# Mutating a nanobody against a DUF5659 domain protein

The target, a DUF5659 domain-containing protein from Lachnospiraceae: MVSSNITGKKYDPASVAYIANIKQSYLYLRNNANLLDILYTNTKSGSLVFVFEKNDQLKELYELWNRHELV

The starting nanobody (VHH): QVQLQESGGGLVQAGGSLRLSCAASGTSKSRHMDGWYRQAPGKQREWVAGILSDGITMYADFVKGRFTISRDNAKNTVFLQMNSLKPEDTAVYYCNREPVNPVDWDTPWGKGTQVTVSS

Structure prediction before any mutation:
Amino acid sequence: MVSSNITGKKYDPASVAYIANIKQSYLYLRNNANLLDILYTNTKSGSLVFVFEKNDQLKELYELWNRHELV
Amino acid sequence: QVQLQESGGGLVQAGGSLRLSCAASGTSKSRHMDGWYRQAPGKQREWVAGILSDGITMYADFVKGRFTISRDNAKNTVFLQMNSLKPEDTAVYYCNREPVNPVDWDTPWGKGTQVTVSS
Repeated sequence: MVSSNITGKKYDPASVAYIANIKQSYLYLRNNANLLDILYTNTKSGSLVFVFEKNDQLKELYELWNRHELV
Repeated sequence: QVQLQESGGGLVQAGGSLRLSCAASGTSKSRHMDGWYRQAPGKQREWVAGILSDGITMYADFVKGRFTISRDNAKNTVFLQMNSLKPEDTAVYYCNREPVNPVDWDTPWGKGTQVTVSS
């Protein structure tokens, strides 16, 4: 288990998806995906990685995203 | 397809140390989270530690202070240094690479490496 300083949630990183694509992250959030954490890398320009719970709901969103159908 | 190969397991006495290796074959340019996982008989696989390709490390609460994850980019290898080992650390240890922005929903697991800690 890991505790997020961003969301205050505890989660198991064995069951997550890591998303850095900002449009994909926005659409996941708009469609009520469970955001567990946001990681900030210390590399050039700092990038965000959104950590979502990997569940049946997210799998459906993932499939819509891959077909270019997620709105 | 990147293939990961675990090695470095073995039998060690309680209080001892082991260093596990996870060698990646092939080249990957995508960002990813490399993780170590473990599974004892009759238990669910549990996450142990992770290292993002950018260098950020994370550890499960039960590991705190005893294990260190690291990466050698020249060798394309991730390590887990395990110190102060306890019998409850006995498990098969797996490494797995979870890409950032995954194209595939699942990644397959390797065979793992057995760690046995005797009292």

Numbering is sequential along each chain and follows no antibody scheme. The nanobody's CDR3 lies along target Tyr18 to Asn21 and reaches the helix bearing Leu58, Lys59 and Tyr62. CDR2 and the framework meet the target's N-terminus, Pro13, Ala14 and the stretch around Leu39. All structures and binding effects here are computed, and none is measured.

## 1. p.Val103Ala

The backbone of binder Val103, in CDR3, hydrogen-bonds to target Tyr62. With alanine, predicted affinity falls, and the starting design remains the running best. The variant has no reliable pose, and a backbone contact alone does not explain the loss.

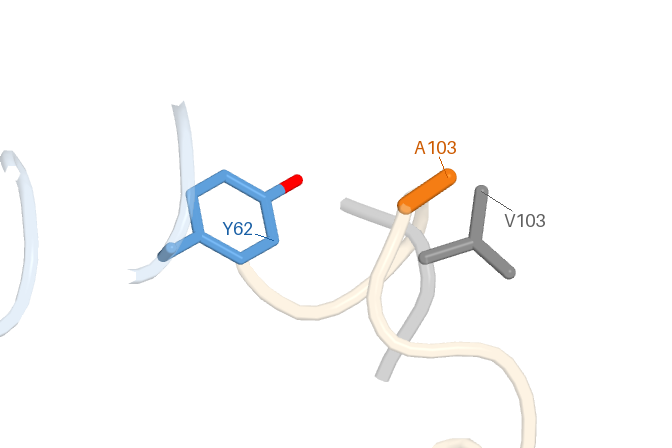
p.Val103Ala near target Tyr62, overlaid on the earlier pose, with the old side chain gray, the new one orange and target residues blue. Dashes in these pictures mark polar contacts in a single prediction; the discussion ignores those that don't recur across predictions.

## 2. p.Glu98Leu and p.Asn101Ile

In CDR3, Glu98 rests on target Tyr18 and forms a salt bridge with Lys54. Binder Asn101 pairs backbones with target Tyr18 and hydrogen-bonds to the backbone of Ala20 and Asn21. The double mutant is a poorer predicted binder. Its placement is uncertain, and removing either polar side chain could be responsible.

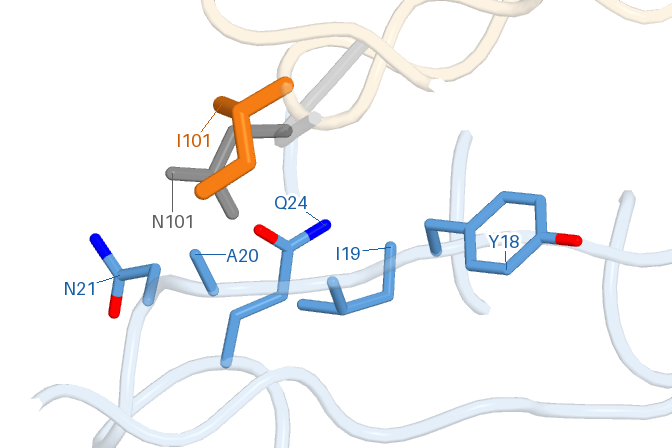
p.Asn101Ile beside target Tyr18 to Asn21.

## 3. p.Met58Arg and p.Val100Ile

CDR2's Met58 lies against target Val2 and Leu39, and CDR3's Val100 against target Tyr18 and Ala20. The pair brings a predicted gain and becomes the running best. Arg58 still touches target Leu39, adding a hydrogen bond to Tyr11 and a salt bridge with Asp37, while Ile100 keeps valine's partners. The new polar contacts are a plausible cause, though this step cannot separate the mutations.

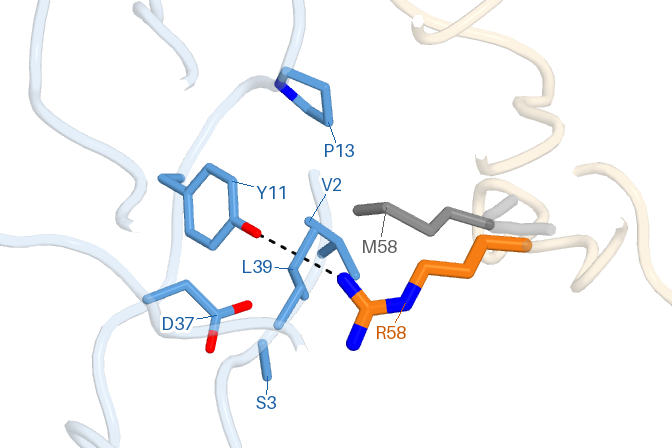
p.Met58Arg among target Val2, Tyr11, Asp37 and Leu39.

## 4. p.Asn101Val

Binder Asn101, which hydrogen-bonds along the target backbone at Tyr18, Ala20 and Asn21, now changes alone. Predicted affinity falls sharply, and no dependable pose emerges. Like isoleucine, valine is branched and nonpolar, so it probably leaves the target's backbone groups without a side-chain partner.

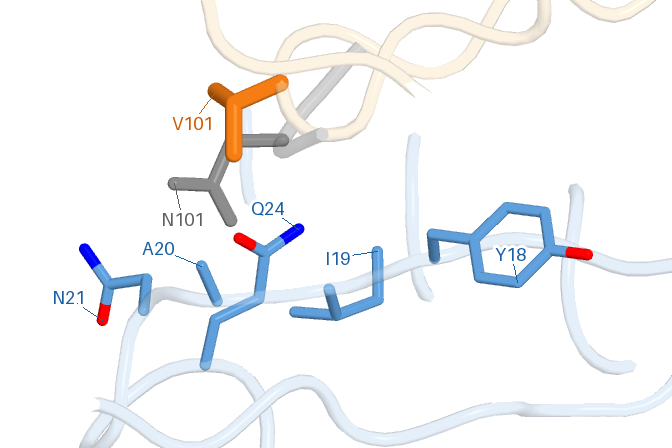
p.Asn101Val beside target Tyr18 to Asn21.

## 5. p.Ser53Gly

Ser53 in CDR2 has no lasting contact with the target. Predicted affinity hardly moves, and the running best stands. Glycine makes no contact either, although binder Asp54 now leans on target Asn42. The serine side chain seems dispensable.

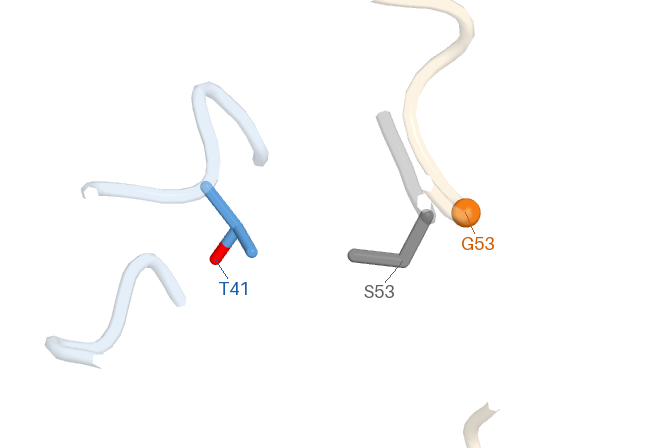
p.Ser53Gly near target Thr41.

## 6. p.Asn101Asp

Here binder Asn101, lying along target Tyr18 to Asn21, trades its amide for a carboxylate. Predicted affinity rises, making this the running best. Asp101 keeps the hydrogen bonds and adds packing against target Ile19 and Asn21, while binder Asp61 pairs backbones with target Met1. Aspartate has asparagine's shape, and its charge probably makes it a better acceptor for backbone NH groups.

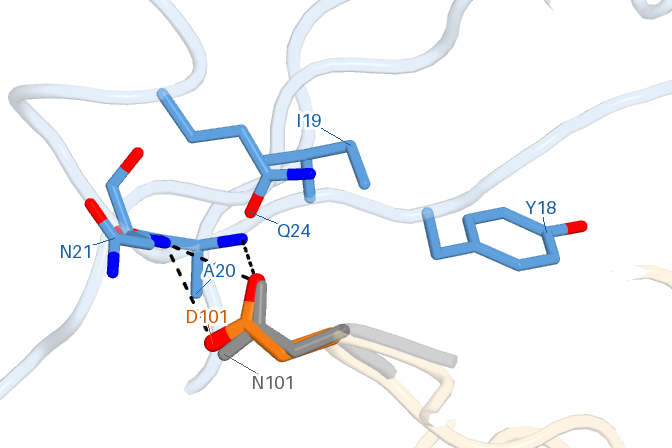
p.Asn101Asp beside target Tyr18 to Asn21.

## 7. p.Trp105Val

CDR3's Trp105 packs against target Lys54, Leu58, Lys59 and Tyr62, and its backbone hydrogen-bonds to Lys54 and Tyr62. The result is a large predicted loss. Valine only grazes target Lys54, and distant hydrogen bonds from binder Trp47, Asp54 and Asp61 disappear. It is probably too small to cover the surface that the indole ring spans.

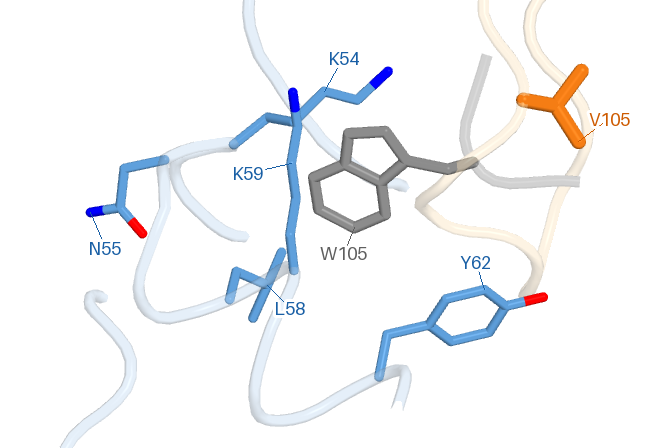
p.Trp105Val facing target Lys54, Leu58, Lys59 and Tyr62.

## 8. p.Arg58Ala

Binder Arg58 engages target Tyr11, Asp37 and Leu39. The alanine variant is predicted to bind worse. All three contacts vanish, and contacts elsewhere shift, with binder Tyr37 and Trp109 gaining interactions with target Ala14. A methyl group apparently cannot reach this patch.

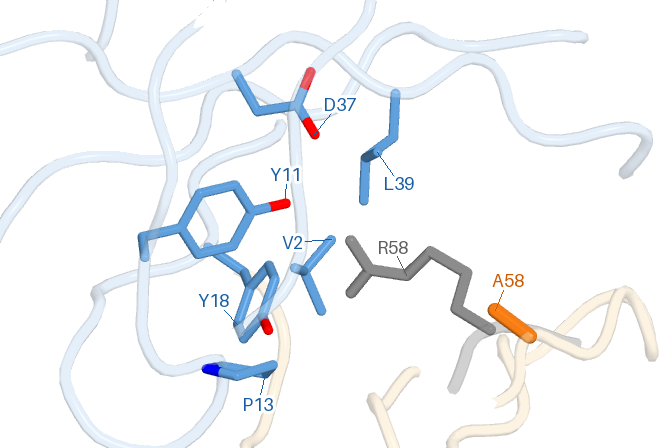
p.Arg58Ala facing target Tyr11, Asp37 and Leu39.

## 9. p.Glu98Gly and p.Trp105Tyr

In the running best, Glu98 rests on target Tyr18, and Trp105 spans target Lys54, Leu58, Lys59 and Tyr62. Predicted affinity is lower with this pair. Gly98 makes no stable contact. Tyr105 packs against target Lys54 and Lys59 and hydrogen-bonds to the backbone of Asn55 and Lys59, but misses Leu58 and Tyr62. Either loss of packing could account for the result.

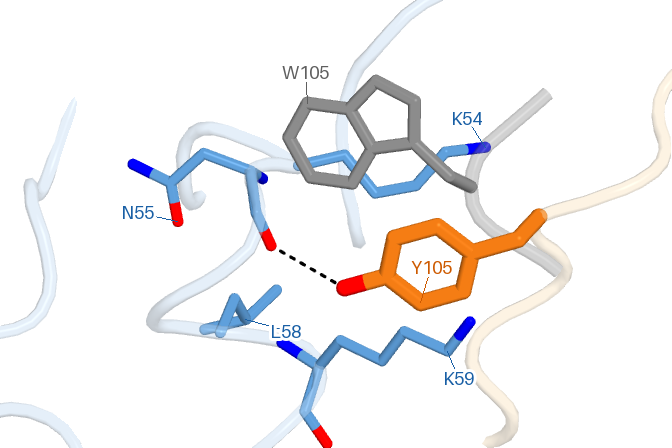
p.Trp105Tyr near target Lys54, Asn55, Leu58 and Lys59, with the old binder overlaid on the new pose.

## 10. p.Asp104Val

Asp104 in CDR3 only brushes target Tyr62. Predicted affinity stays about level, so the mutation is not kept. Val104 hydrogen-bonds to that tyrosine through its backbone, which suggests that the side chain matters little here.

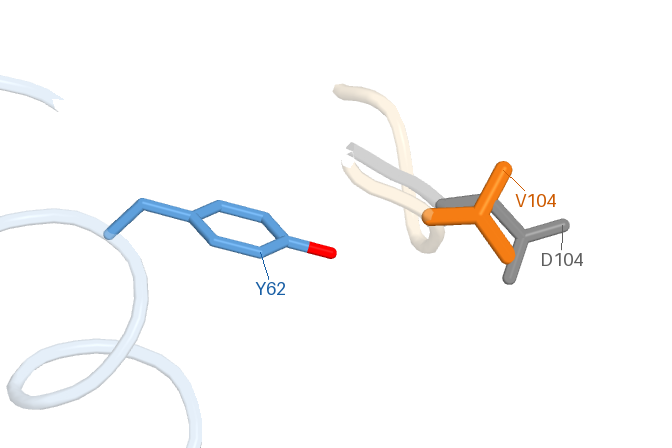
p.Asp104Val near target Tyr62.

## 11. p.Glu98Asn

Binder Glu98, resting on target Tyr18, changes alone this time. A large predicted gain makes this variant the running best. Asn98 keeps that packing and hydrogen-bonds to the backbone of target Pro13 and Val16, and binder Tyr37 gains a bond to the backbone of target Ala14. The short, neutral amide can donate to backbone carbonyls, which glutamate, leucine and glycine side chains cannot, and this likely explains the gain. Meanwhile, binder Arg58 gives up target Asp37 and Leu39 and settles against Val2.

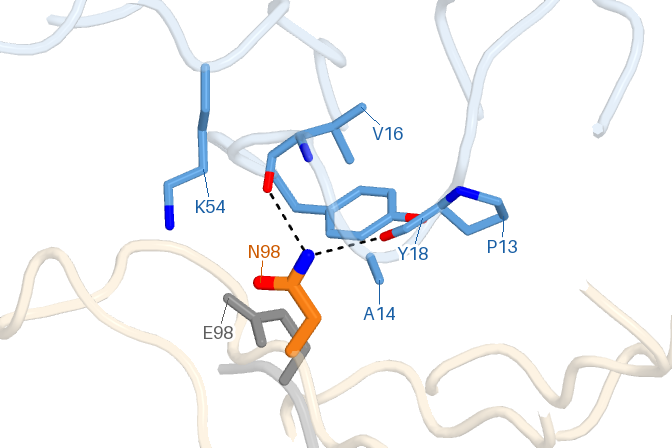
p.Glu98Asn among target Pro13, Ala14, Val16, Tyr18 and Lys54.

## 12. p.Asn96Pro

Asn96, at the base of CDR3, makes only glancing contact with target Ala14. Predicted affinity falls steeply. Proline has no steady contact, and binder Ile100 and Trp47 lose their packing on target Tyr18 and Met1, respectively. With its constrained backbone and missing NH, proline may distort the loop from its base.

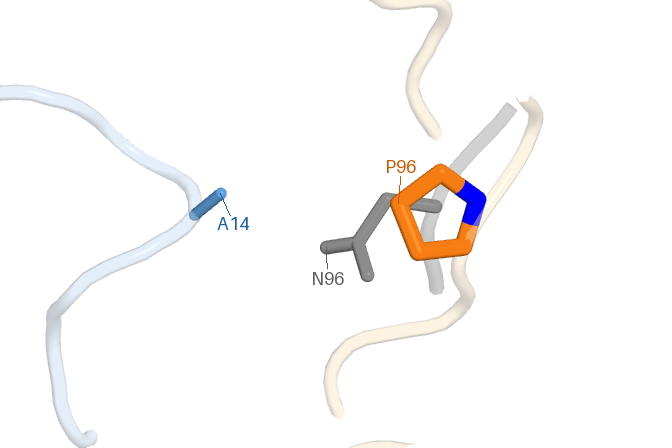
p.Asn96Pro near target Ala14.

## 13. p.Ile100Val and p.Asp106Asn

In CDR3, Ile100 sits against target Tyr18 and Ala20, while Asp106 skims target Lys54. The pair leaves predicted affinity essentially unchanged and is set aside. Both new residues keep the same contacts. Unless their effects cancel, isoleucine's extra carbon adds little, which points toward Arg58 as the source of the gain in step 3.

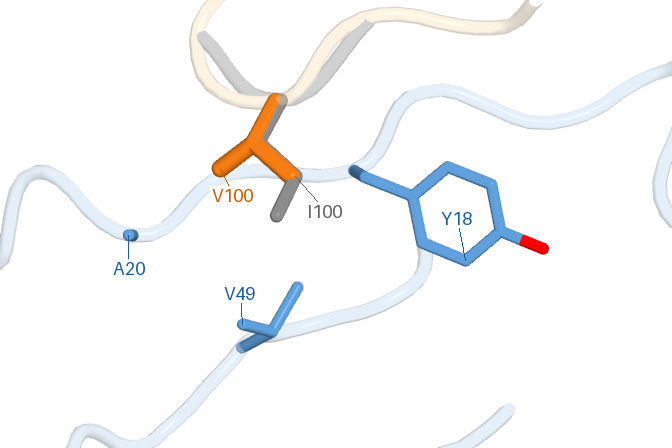
p.Ile100Val beside target Tyr18, Ala20 and Val49.

## 14. p.Arg58Lys

Binder Arg58 now lies against target Val2 and hydrogen-bonds to Tyr11. The lysine variant is predicted to bind about as well, and arginine stays. Lys58 only grazes target Val2 and Leu39, so the Tyr11 bond seems dispensable at this stage. Length and positive charge may matter more, though the contacts do not establish this.

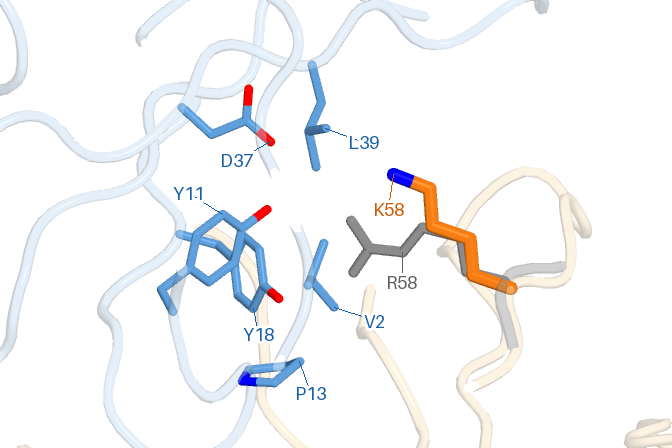
p.Arg58Lys among target Val2, Tyr11, Asp37 and Leu39.

## 15. p.Asp54Asn

CDR2's Asp54 packs against target Thr41 and hydrogen-bonds to the backbone of Asn42. There is no clear predicted gain or loss, and aspartate is retained. Asn54 keeps the packing and bonds to the backbone of target Tyr40 and Thr41 instead. Either short polar residue appears to suit this loop.

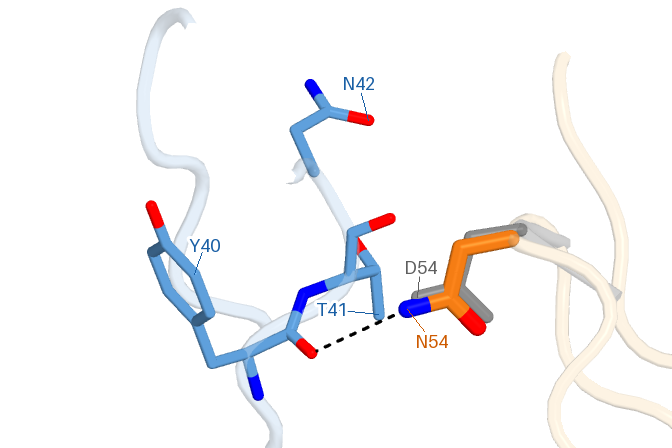
p.Asp54Asn beside target Tyr40, Thr41 and Asn42.

## 16. p.Thr107Ser

Thr107 in CDR3 lightly touches target Ala14 and Lys54. Predicted affinity is much the same, leaving the running best in place. Serine loses these faint contacts, which probably contributed little.

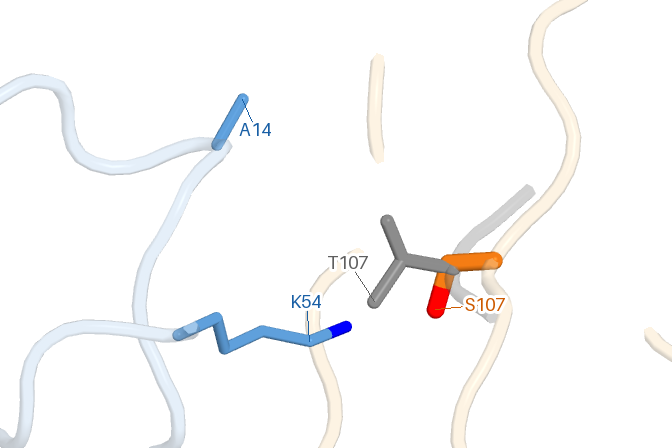
p.Thr107Ser near target Ala14 and Lys54.

## 17. p.Asp54Arg and p.Arg58Gln

Binder Asp54 contacts target Thr41 and Asn42, and binder Arg58 contacts target Val2 and Tyr11. Together the mutations give a predicted loss and are dropped. Arg54 merely brushes target Thr43, while Gln58 keeps the Val2 packing without the Tyr11 bond. Excess length at position 54 or lost charge at 58 could be the cause.

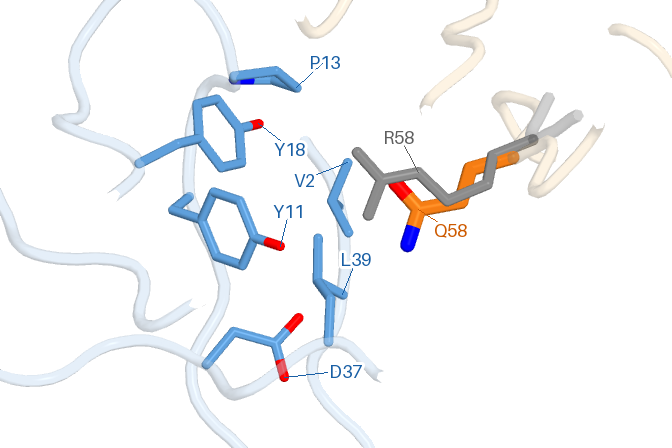
p.Arg58Gln among target Val2, Tyr11, Asp37 and Leu39.

## What this target wants from a binder

The best design overall carries p.Met58Arg, p.Glu98Asn, p.Val100Ile and p.Asn101Asp: QVQLQESGGGLVQAGGSLRLSCAASGTSKSRHMDGWYRQAPGKQREWVAGILSDGITRYADFVKGRFTISRDNAKNTVFLQMNSLKPEDTAVYYCNRNPIDPVDWDTPWGKGTQVTVSS

Its interface is modelled with confidence, and its predicted affinity is far higher than that of the starting nanobody.

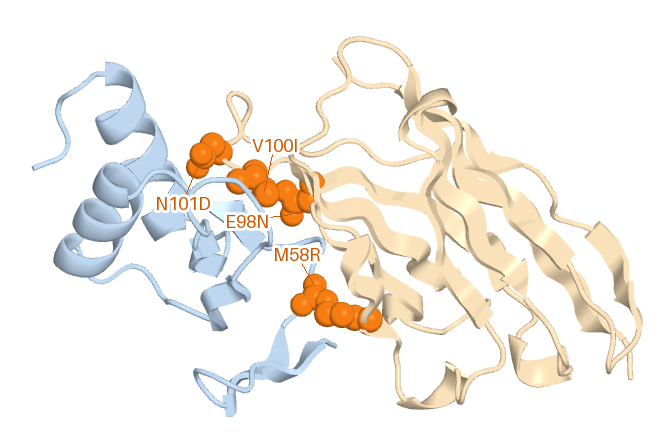
The whole final complex, with the target pale blue, the binder pale orange and the side chains that differ from the start as orange spheres.

The predictions favor short polar CDR3 side chains that meet the target's exposed backbone: binder Asn98 for target Pro13 and Val16, and binder Asp101 for target Ala20 and Asn21. Between them, isoleucine or valine at position 100 covers target Tyr18 and Ala20. Binder Trp105 supplies a broad aromatic surface for target Lys54, Leu58, Lys59 and Tyr62.

In CDR2, the predictions favor arginine or lysine at position 58 and aspartate or asparagine at 54. Framework Tyr37, Trp47 and Trp109 pack against the target's N-terminal region, but are not varied here. Binder positions 53, 104, 106 and 107 appear tolerant of the changes tried.

The predictions argue against branched nonpolar residues at binder position 101, proline at 96, and shrinking the side chains at 58, 103 or 105 to small nonpolar ones.